Designing a minibinder against a DUF2059 domain-containing protein

The starting design is a helical minibinder of 94 residues, and its target is a DUF2059 domain-containing protein from Bacteroidota.

Target sequence: MKRFFIAALIALPSFAFSQTAQHLKASEQFAEASGVKASFDGVVDAMLGTQISAVPEQYREKFKQVMTAFMGKYFTYEVLKPRILKMYTDEFTEAELNELTKFYSSPTGKKYASKMTSLTEKGMDMGRKVIEEHKPELESMMKEAFKQ

Starting design: NDDDEEEDEKTIIKQIVFYFLAFIQMILVVVFLRLSPLSRAQNVKILKKKHDELVDEFDEEFGEDAEKSPKVKKNFDRVQKAMEKNLEKFIKLL

Predicted complex (target, then binder):
Amino acid sequence: MKRFFIAALIALPSFAFSQTAQHLKASEQFAEASGVKASFDGVVDAMLGTQISAVPEQYREKFKQVMTAFMGKYFTYEVLKPRILKMYTDEFTEAELNELTKFYSSPTGKKYASKMTSLTEKGMDMGRKVIEEHKPELESMMKEAFKQ
Amino acid sequence: NDDDEEEDEKTIIKQIVFYFLAFIQMILVVVFLRLSPLSRAQNVKILKKKHDELVDEFDEEFGEDAEKSPKVKKNFDRVQKAMEKNLEKFIKLL
């Protein structure tokens, strides 16, 4: 009885560690499939180099040096990654993260993501065309209503 | 005098630090909004809300100091203008 009880106590920590590791791995796979690193690097690259003019000219070179050093120390994807992965494990189960990864990694998921801008533009154009097709009728309806 | 100018320089440095930290916060918001399943209109609304909160915080912290010194006021206006220009660029990244 004591030997089985000791074995159960030893096994519980190992099982909990495995489940936490699997959850974190699922979070990492989701972050990769959804493009978190690419989004992070893309926004930083687009913004960081263009903002120095907000600083008085006498401080610009020192500001750039401090900003580069601070960002490199605390605000790279690799430095933030453990915190980012924890965000996802706090909000989603392992099963849910695997489900999201499956979608984003699928050919359909990739196609959907690549079409979002085009679909938005087409929706706006469709809305404009509907308005234009019925604009004379709306004008007539409003003219008649405002008489009353 | 030298005490007034030293105090102005400390305030200007604090305004620049605020701008940098606000800029980082906006970067993080845009990074995750780009990955969001929300519509562009919803993403822009969320981003503008965060921007407005940061502008209000900046005005709350530095608005009185800006009224007391032309040098501090000049930098205050520079930071506000830069925050608005940043918003325009951030929206384009969504």

The binder's first helix lies along a largely hydrophobic surface. At one end, its Ile16 meets the target's Val55, Pro56 and Phe63. In the middle, binder residues Phe20 and Ile24 share the target's Phe70 and Met71, and at the far end, Val31, Phe32 and Leu35 reach a region that includes the target's Ser39, Phe40 and Ile84. The binder's third helix runs alongside, mainly over the target's Met47, Ala54 and Pro56.

All structures and changes in binding described here come from computation, and none has been checked by experiment. Every mutation is in the binder. Each mutant is built on and compared with the reference, the best design up to that point, which at first is the starting design.

1. What do Ile16→Ser, Asn75→Arg and Lys89→Val do together? Prediction: the mutant is expected to be a much weaker binder, and it cannot be placed reliably on the target. In the reference, Ile16 covers the target's Val55, Pro56 and Phe63, Asn75 touches Pro56, and Lys89 lies against Met47. Small, polar serine is a plausible misfit for that greasy patch, although any of the mutations could contribute.

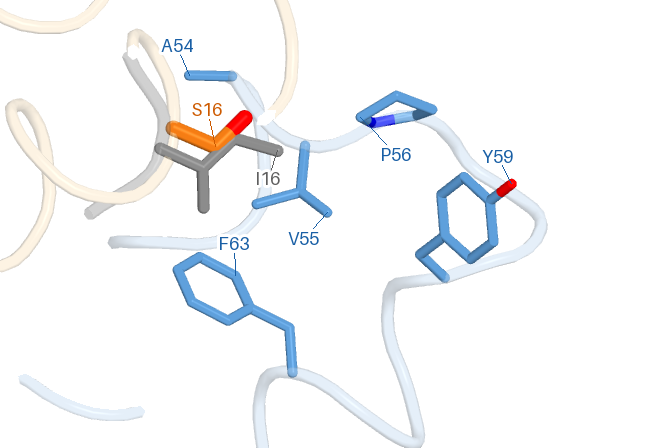
Ile16→Ser near the target's Val55, Pro56 and Phe63, with the old side chain gray, the new one orange and target residues blue. These views use one predicted model apiece and draw its polar contacts as dashes; a bond that most other predictions lack is treated as absent in the text.

2. How does Phe23→Leu fare alone? Prediction: a weaker binder is expected. The Phe23 ring rests on the target's Met47 and Gln51. Leucine is still hydrophobic but offers less surface, which may matter with these particular neighbours. The mutant's model is too uncertain to tell.

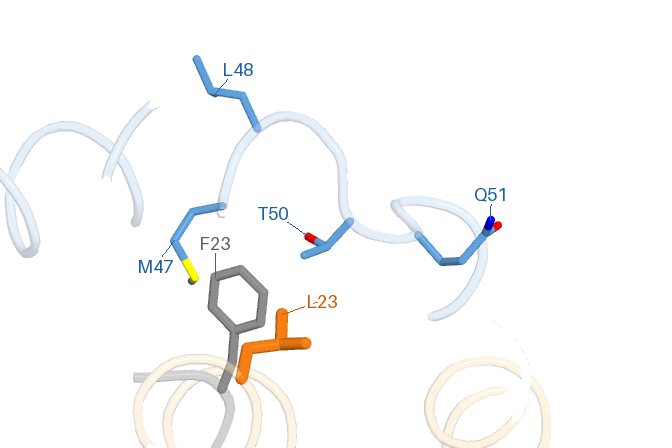
Phe23→Leu beside the target's Met47 and Gln51.

3. What happens with Phe32→Tyr? Prediction: this mutant is expected to bind more weakly. Phe32 sits against the target's Ile84 and Met87, neither of which offers a good partner for a hydroxyl. Burying one there could be costly, though no dependable model of the complex shows where it goes.

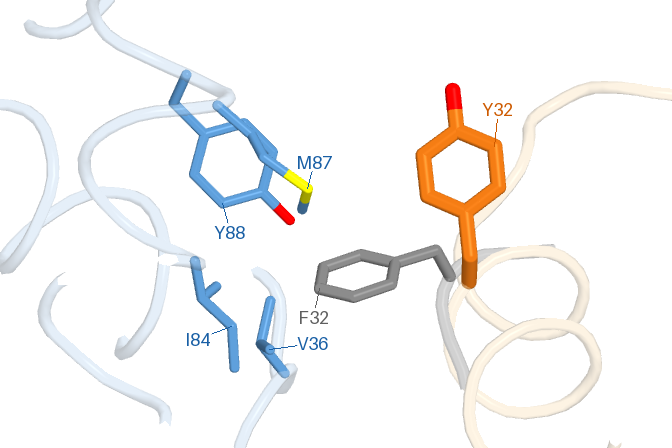
Phe32→Tyr with the target's Val36, Ile84, Met87 and Tyr88.

4. What comes of Tyr19→Trp, Phe23→Asp and Leu28→Ile? Prediction: the combination is expected to be a weaker binder, with no clear position on the target. In the reference, Tyr19 meets the target's Gln51 and Ala54, while Leu28 only grazes Phe40, Phe75 and Leu80. Aspartate would put a charge where Phe23 covers the target's Met47, making it a likely but unproven cause.

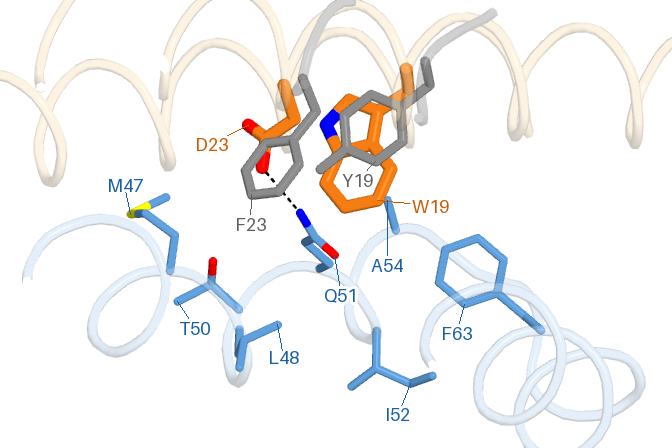
Tyr19→Trp and Phe23→Asp near the target's Met47, Gln51 and Ala54.

5. What is the effect of Phe90→Tyr? Prediction: the mutant is expected to be a stronger binder. Both rings lie against the target's Met47, and no new hydrogen bond appears, so the contacts do not explain the gain. Tyr90 is carried into the new reference.

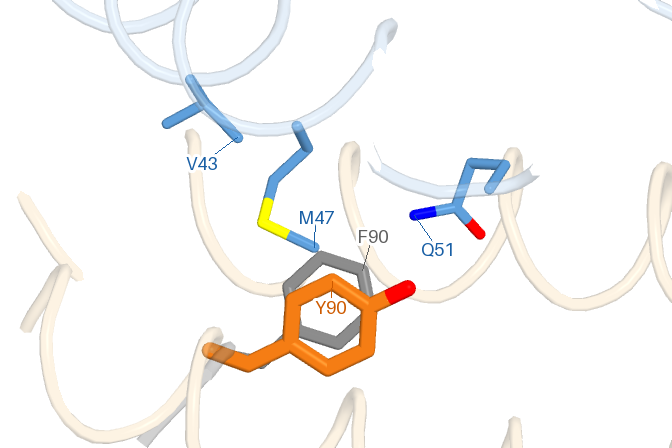
Phe90→Tyr with the target's Val43, Met47 and Gln51.

6. What about Phe20→Tyr? Prediction: weaker binding is expected. Tyrosine keeps the ring's contacts with the target's Phe63, Met67, Phe70 and Met71, and also reaches Gln51, but without a hydrogen bond. The hydroxyl probably gives up water in this hydrophobic pocket and gets little in return.

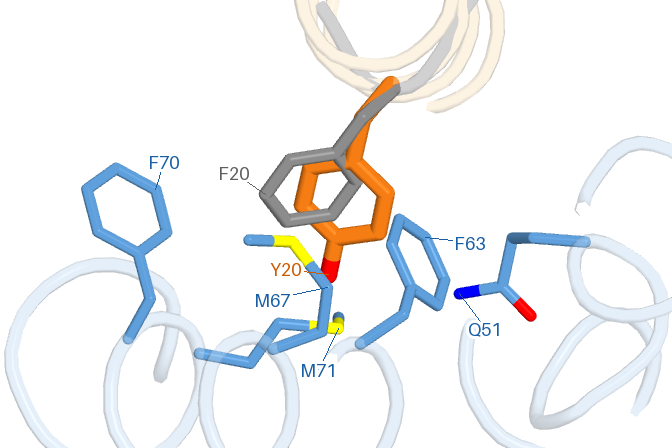
Phe20→Tyr among the target's Gln51, Phe63, Met67, Phe70 and Met71.

7. How do Phe20→Ser, Val31→Ile and Leu35→Met combine? Prediction: they are expected to make a far weaker binder, whose placement is unresolved. Val31 lies against the target's Ser39, Phe40 and Val43, and Leu35 against Val36 and Ser39; both replacements stay hydrophobic. Serine, however, would leave the Phe20 pocket largely empty, which seems the likeliest cause.

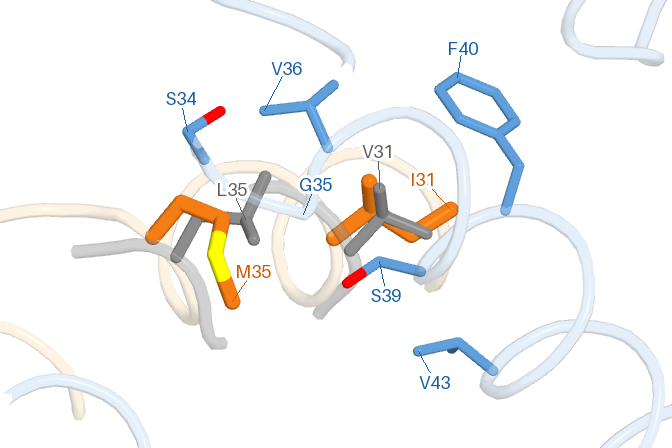
Val31→Ile and Leu35→Met near the target's Val36, Ser39, Phe40 and Val43.

8. What follows from Phe20→Tyr with Val79→Ala and Leu93→Ala? Prediction: a much weaker binder is expected, and no trustworthy complex emerges. Val79 just brushes the target's Ala54, whereas Leu93 covers Ala46 and Met47. The drop exceeds that for Tyr20 alone, suggesting that trimming the third helix adds a cost, through either lost contact or a looser fold.

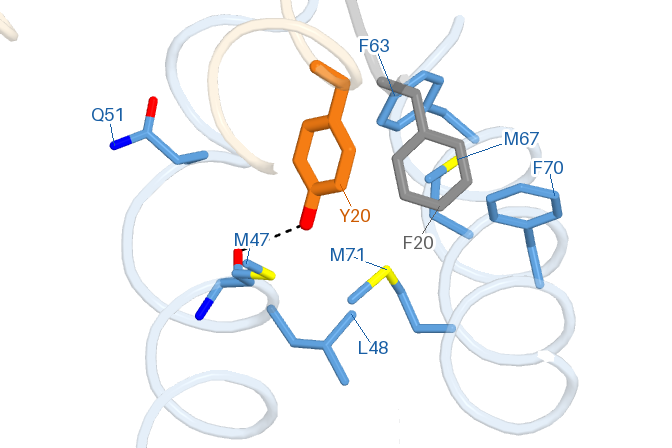
Phe20→Tyr with the target's Phe63, Met67, Phe70 and Met71.

9. What do Val31→Arg, Val79→Ile and Ala82→Ile produce? Prediction: this mutant is expected to be a far weaker binder. Its arrangement on the target is uncertain, but long, charged arginine looks ill suited to Val31's place against the target's Phe40 and Val43. The isoleucines also add bulk near the target's Ala54, so crowding is another possibility.

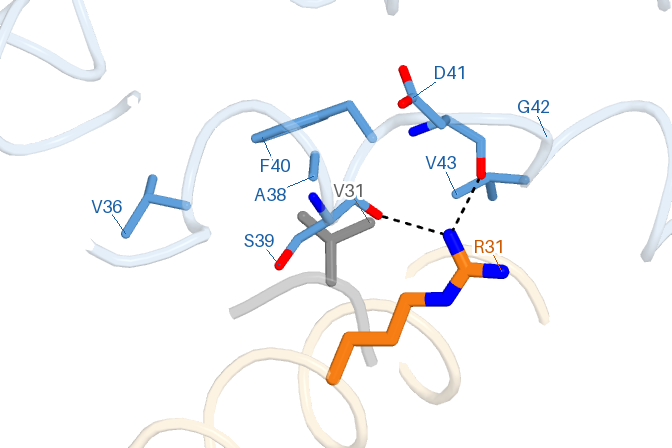
Val31→Arg beside the target's Ser39, Phe40 and Val43.

10. How does the pair Ile16→Leu and Ile24→Leu perform? Prediction: a stronger binder is expected, and it becomes the reference. Leu16 keeps the target's Val55 and Pro56 but lets go of Phe63, while Leu24 retains Phe70, Met71 and Phe75. The binder's Ile27 and Leu28 now rest on the target's Phe75, and Tyr19 hydrogen-bonds to the backbone of Gln51, although Arg78 loses Val55. Leucine suits helices better than isoleucine and may help this one settle, but neither mutation can be credited separately.

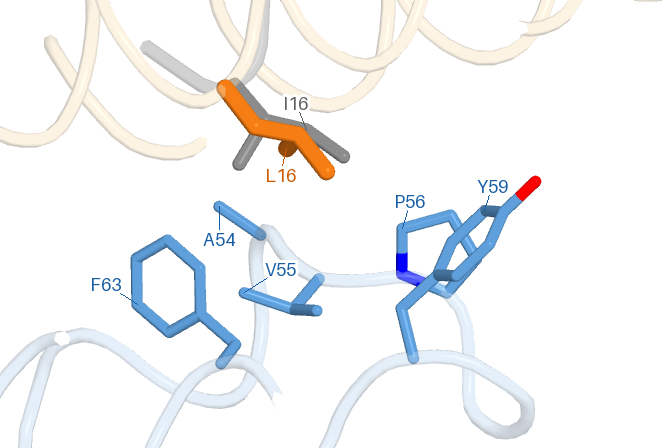
Ile16→Leu near the target's Val55, Pro56, Tyr59 and Phe63.

11. What results from Leu24→Phe, Phe32→Tyr and Arg34→Leu? Prediction: the mutant is expected to bind much more weakly, and the modelling leaves its position in doubt. Phenylalanine may crowd Leu24's space among the target's Phe70, Met71 and Phe75. Leucine cannot make Arg34's hydrogen bond to the target's Ser39, and Tyr32 was already unfavorable alone.

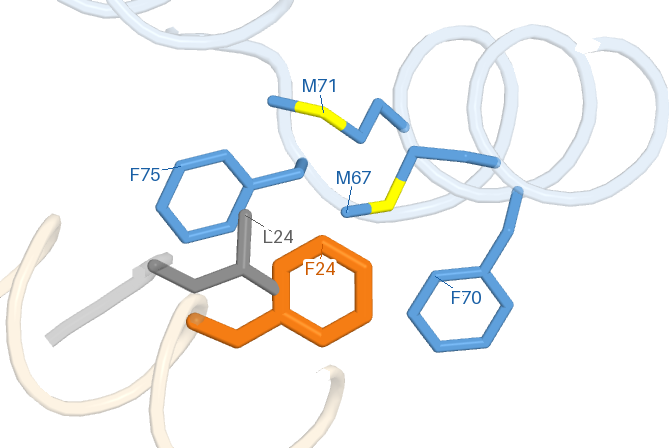
Leu24→Phe among the target's Met67, Phe70, Met71 and Phe75.

12. What happens with Leu16→Glu, Phe23→Thr and Leu93→Trp? Prediction: a far weaker binder is expected. There is no credible bound structure, but each mutation has a possible drawback. Glutamate brings charge to the target's Val55 and Pro56, threonine offers less cover for Met47, and tryptophan may be too large beside Ala46.

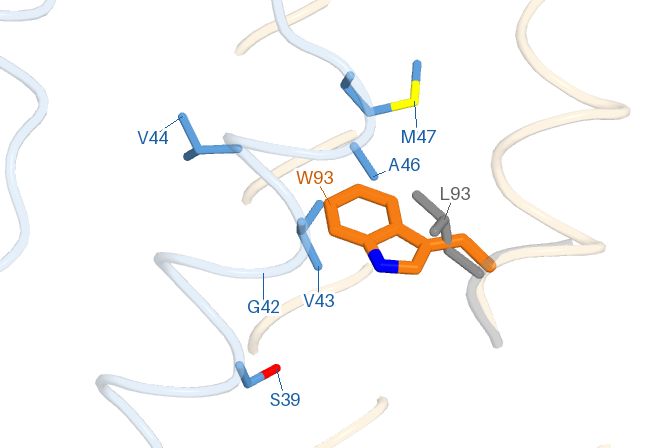
Leu93→Trp, laid onto the earlier design's pose, near the target's Val43, Ala46 and Met47.

13. What is the effect of Phe32→Tyr, Ala82→Leu and Lys89→Ala? Prediction: together they are expected to give a much weaker binder, which sits differently on the target. Tyr32 keeps the target's Met87 but loses Ile84, Ala89 keeps Met47 but loses Thr50, and Leu82 still meets Ala54. The binder's Leu16 also leaves Val55, Arg78 leaves Ala54, and Tyr19's hydrogen bond disappears. Such scattered losses suggest a poorer fit along the whole interface.

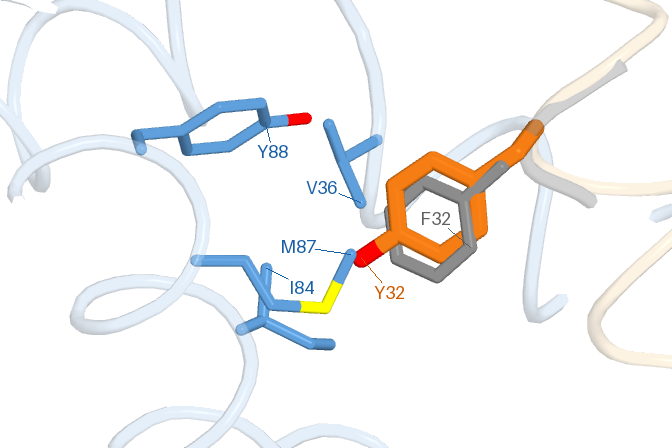
Phe32→Tyr beside the target's Ile84, Met87 and Tyr88.

14. How do Leu16→Ser, Tyr19→His and Leu35→Phe fare? Prediction: this is expected to be a far weaker binder, with no settled placement. Serine would uncover the target's Val55 and Pro56, histidine may not reach the Gln51 backbone as tyrosine does, and phenylalanine adds bulk at Val36 and Ser39. Their separate effects are unknown.

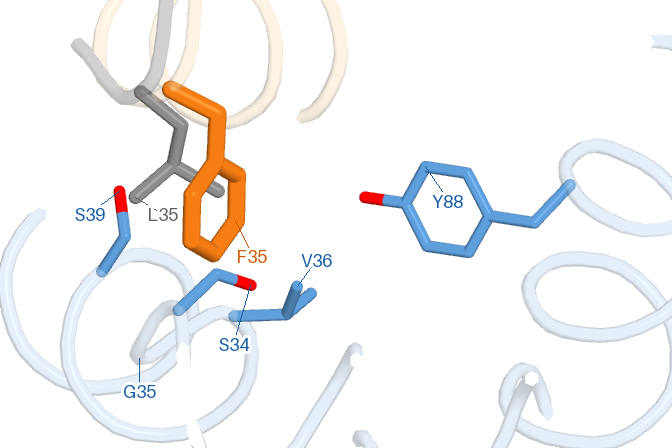
Leu35→Phe, laid onto the earlier design's pose, near the target's Gly35, Val36 and Ser39.

15. What does Val31→Ile do alone? Prediction: binding is expected to be essentially unchanged, so the reference keeps valine. Isoleucine preserves the contacts with the target's Ser39, Phe40 and Val43, including the bond from its own backbone to Ser39. Elsewhere, the binder gains contact with the target's Tyr59 and Phe63 but loses some with Phe40 and Thr50, along with Tyr19's hydrogen bond. The extra carbon seems tolerated, which points to the other mutations as the trouble in mutant 7.

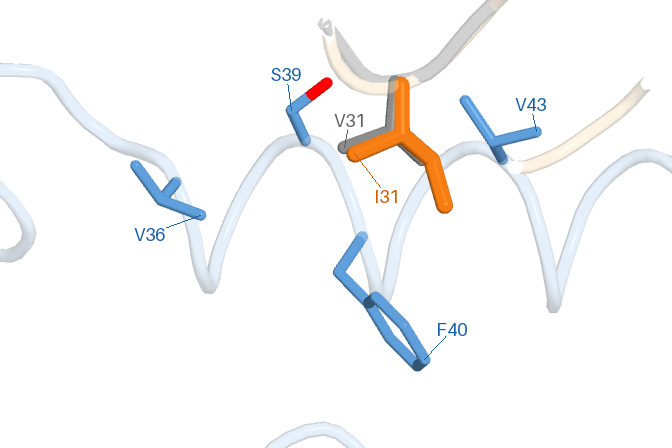
Val31→Ile with the target's Val36, Ser39, Phe40 and Val43.

16. What comes of Val31→Arg, Arg78→Phe and Leu93→Met? Prediction: much weaker binding is expected, and the complex cannot be modelled with confidence. Phenylalanine removes a like-charge pairing with the target's Arg60, but also Arg78's hydrogen bond to the Ser53 backbone. Methionine is a mild change beside the target's Ala46 and Met47. Arg31, shared with mutant 9, is again a suspect.

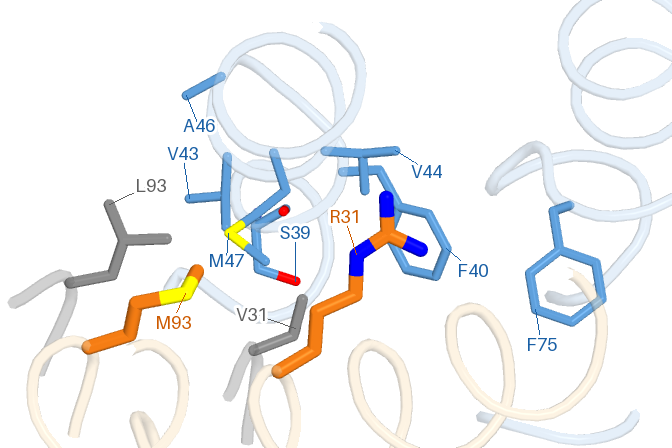
Val31→Arg and Leu93→Met near the target's Phe40, Val43, Ala46 and Met47.

17. How do Tyr19→Met, Phe23→Leu and Tyr90→Phe combine? Prediction: the mutant is expected to be a stronger binder, and all three mutations enter the reference. Met19 keeps the target's Gln51 and Ala54, now bonding to Gln51 through its own backbone. Leu23 and Phe90 keep their predecessors' contacts around the target's Met47. The binder's Leu16 regains Phe63 and Asn86 bonds to Thr50, while Arg78 and Ala82 leave Ala54. Leu23 was unfavorable alone, and Phe90 undoes an earlier gain, so the best side chains here probably depend on their neighbours.

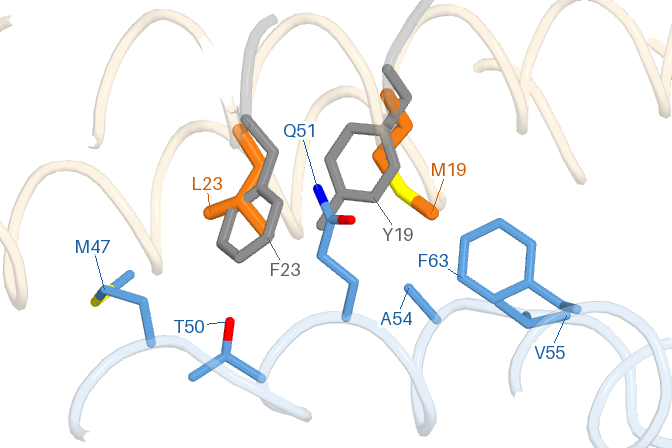
Tyr19→Met and Phe23→Leu near the target's Met47, Gln51, Ala54 and Phe63.

18. What follows from Val17→Ser, Asn43→Lys and Asn86→Asp? Prediction: a stronger binder is expected, and it takes over as the reference. Asp86 keeps the contact with the target's Met47 and the hydrogen bond to Thr50, and adds a bond to Gln51. Position 17 has no lasting contact before or after, and the binder's Lys43 only skims the target's Thr117. The binder's Glu9 gains the target's Tyr59, and Met19 trades Ala54 for Phe63. Aspartate, a good hydrogen-bond acceptor, plausibly drives the gain, but it is not tested alone.

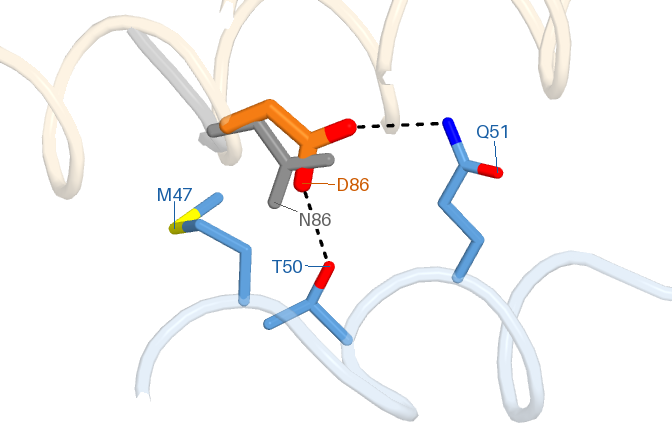
Asn86→Asp beside the target's Met47, Thr50 and Gln51.

Mutant 18 is the best design overall. It is predicted to be a far stronger binder than the start, with a confidently modelled interface. It carries Ile16→Leu, Val17→Ser, Tyr19→Met, Phe23→Leu, Ile24→Leu, Asn43→Lys and Asn86→Asp, with position 90 back at phenylalanine.

Final design: NDDDEEEDEKTIIKQLSFMFLALLQMILVVVFLRLSPLSRAQKVKILKKKHDELVDEFDEEFGEDAEKSPKVKKNFDRVQKAMEKDLEKFIKLL

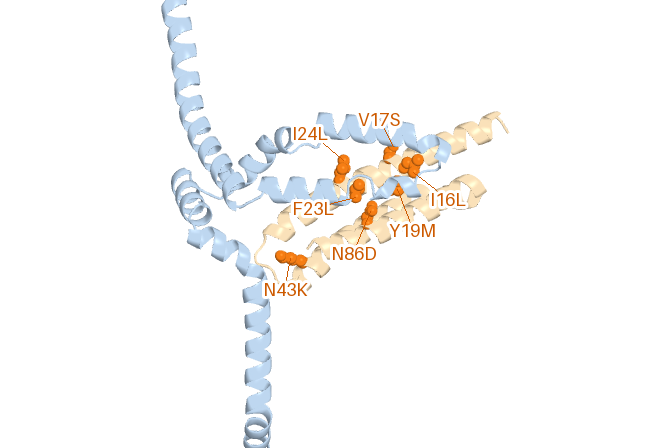
The whole final complex, with the target pale blue, the binder pale orange and side chains that differ from the start as orange spheres.

For this target, the predictions favor a continuous hydrophobic face on the binder's first helix. Phe20 fills the pocket formed by the target's Phe63, Met67, Phe70 and Met71, and Phe32 covers Ile84 and Met87. Leucines at binder positions 16 and 24 work well as a pair, and position 31 accepts valine or isoleucine.

Around the target's Met47, the predictions favor hydrophobic cover from binder positions 23, 90 and 93, best chosen together with position 19: here Met19, Leu23, Phe90 and Leu93. Polar groups seem best placed where they have partners, as the binder's Asp86 does with the target's Thr50 and Gln51.

The clearest thing to avoid is tyrosine at binder position 20 or 32, since each is predicted to weaken binding alone. On less direct evidence from combined mutations, the predictions also disfavor small polar or charged residues at 16, 20 and 23, and arginine at 31.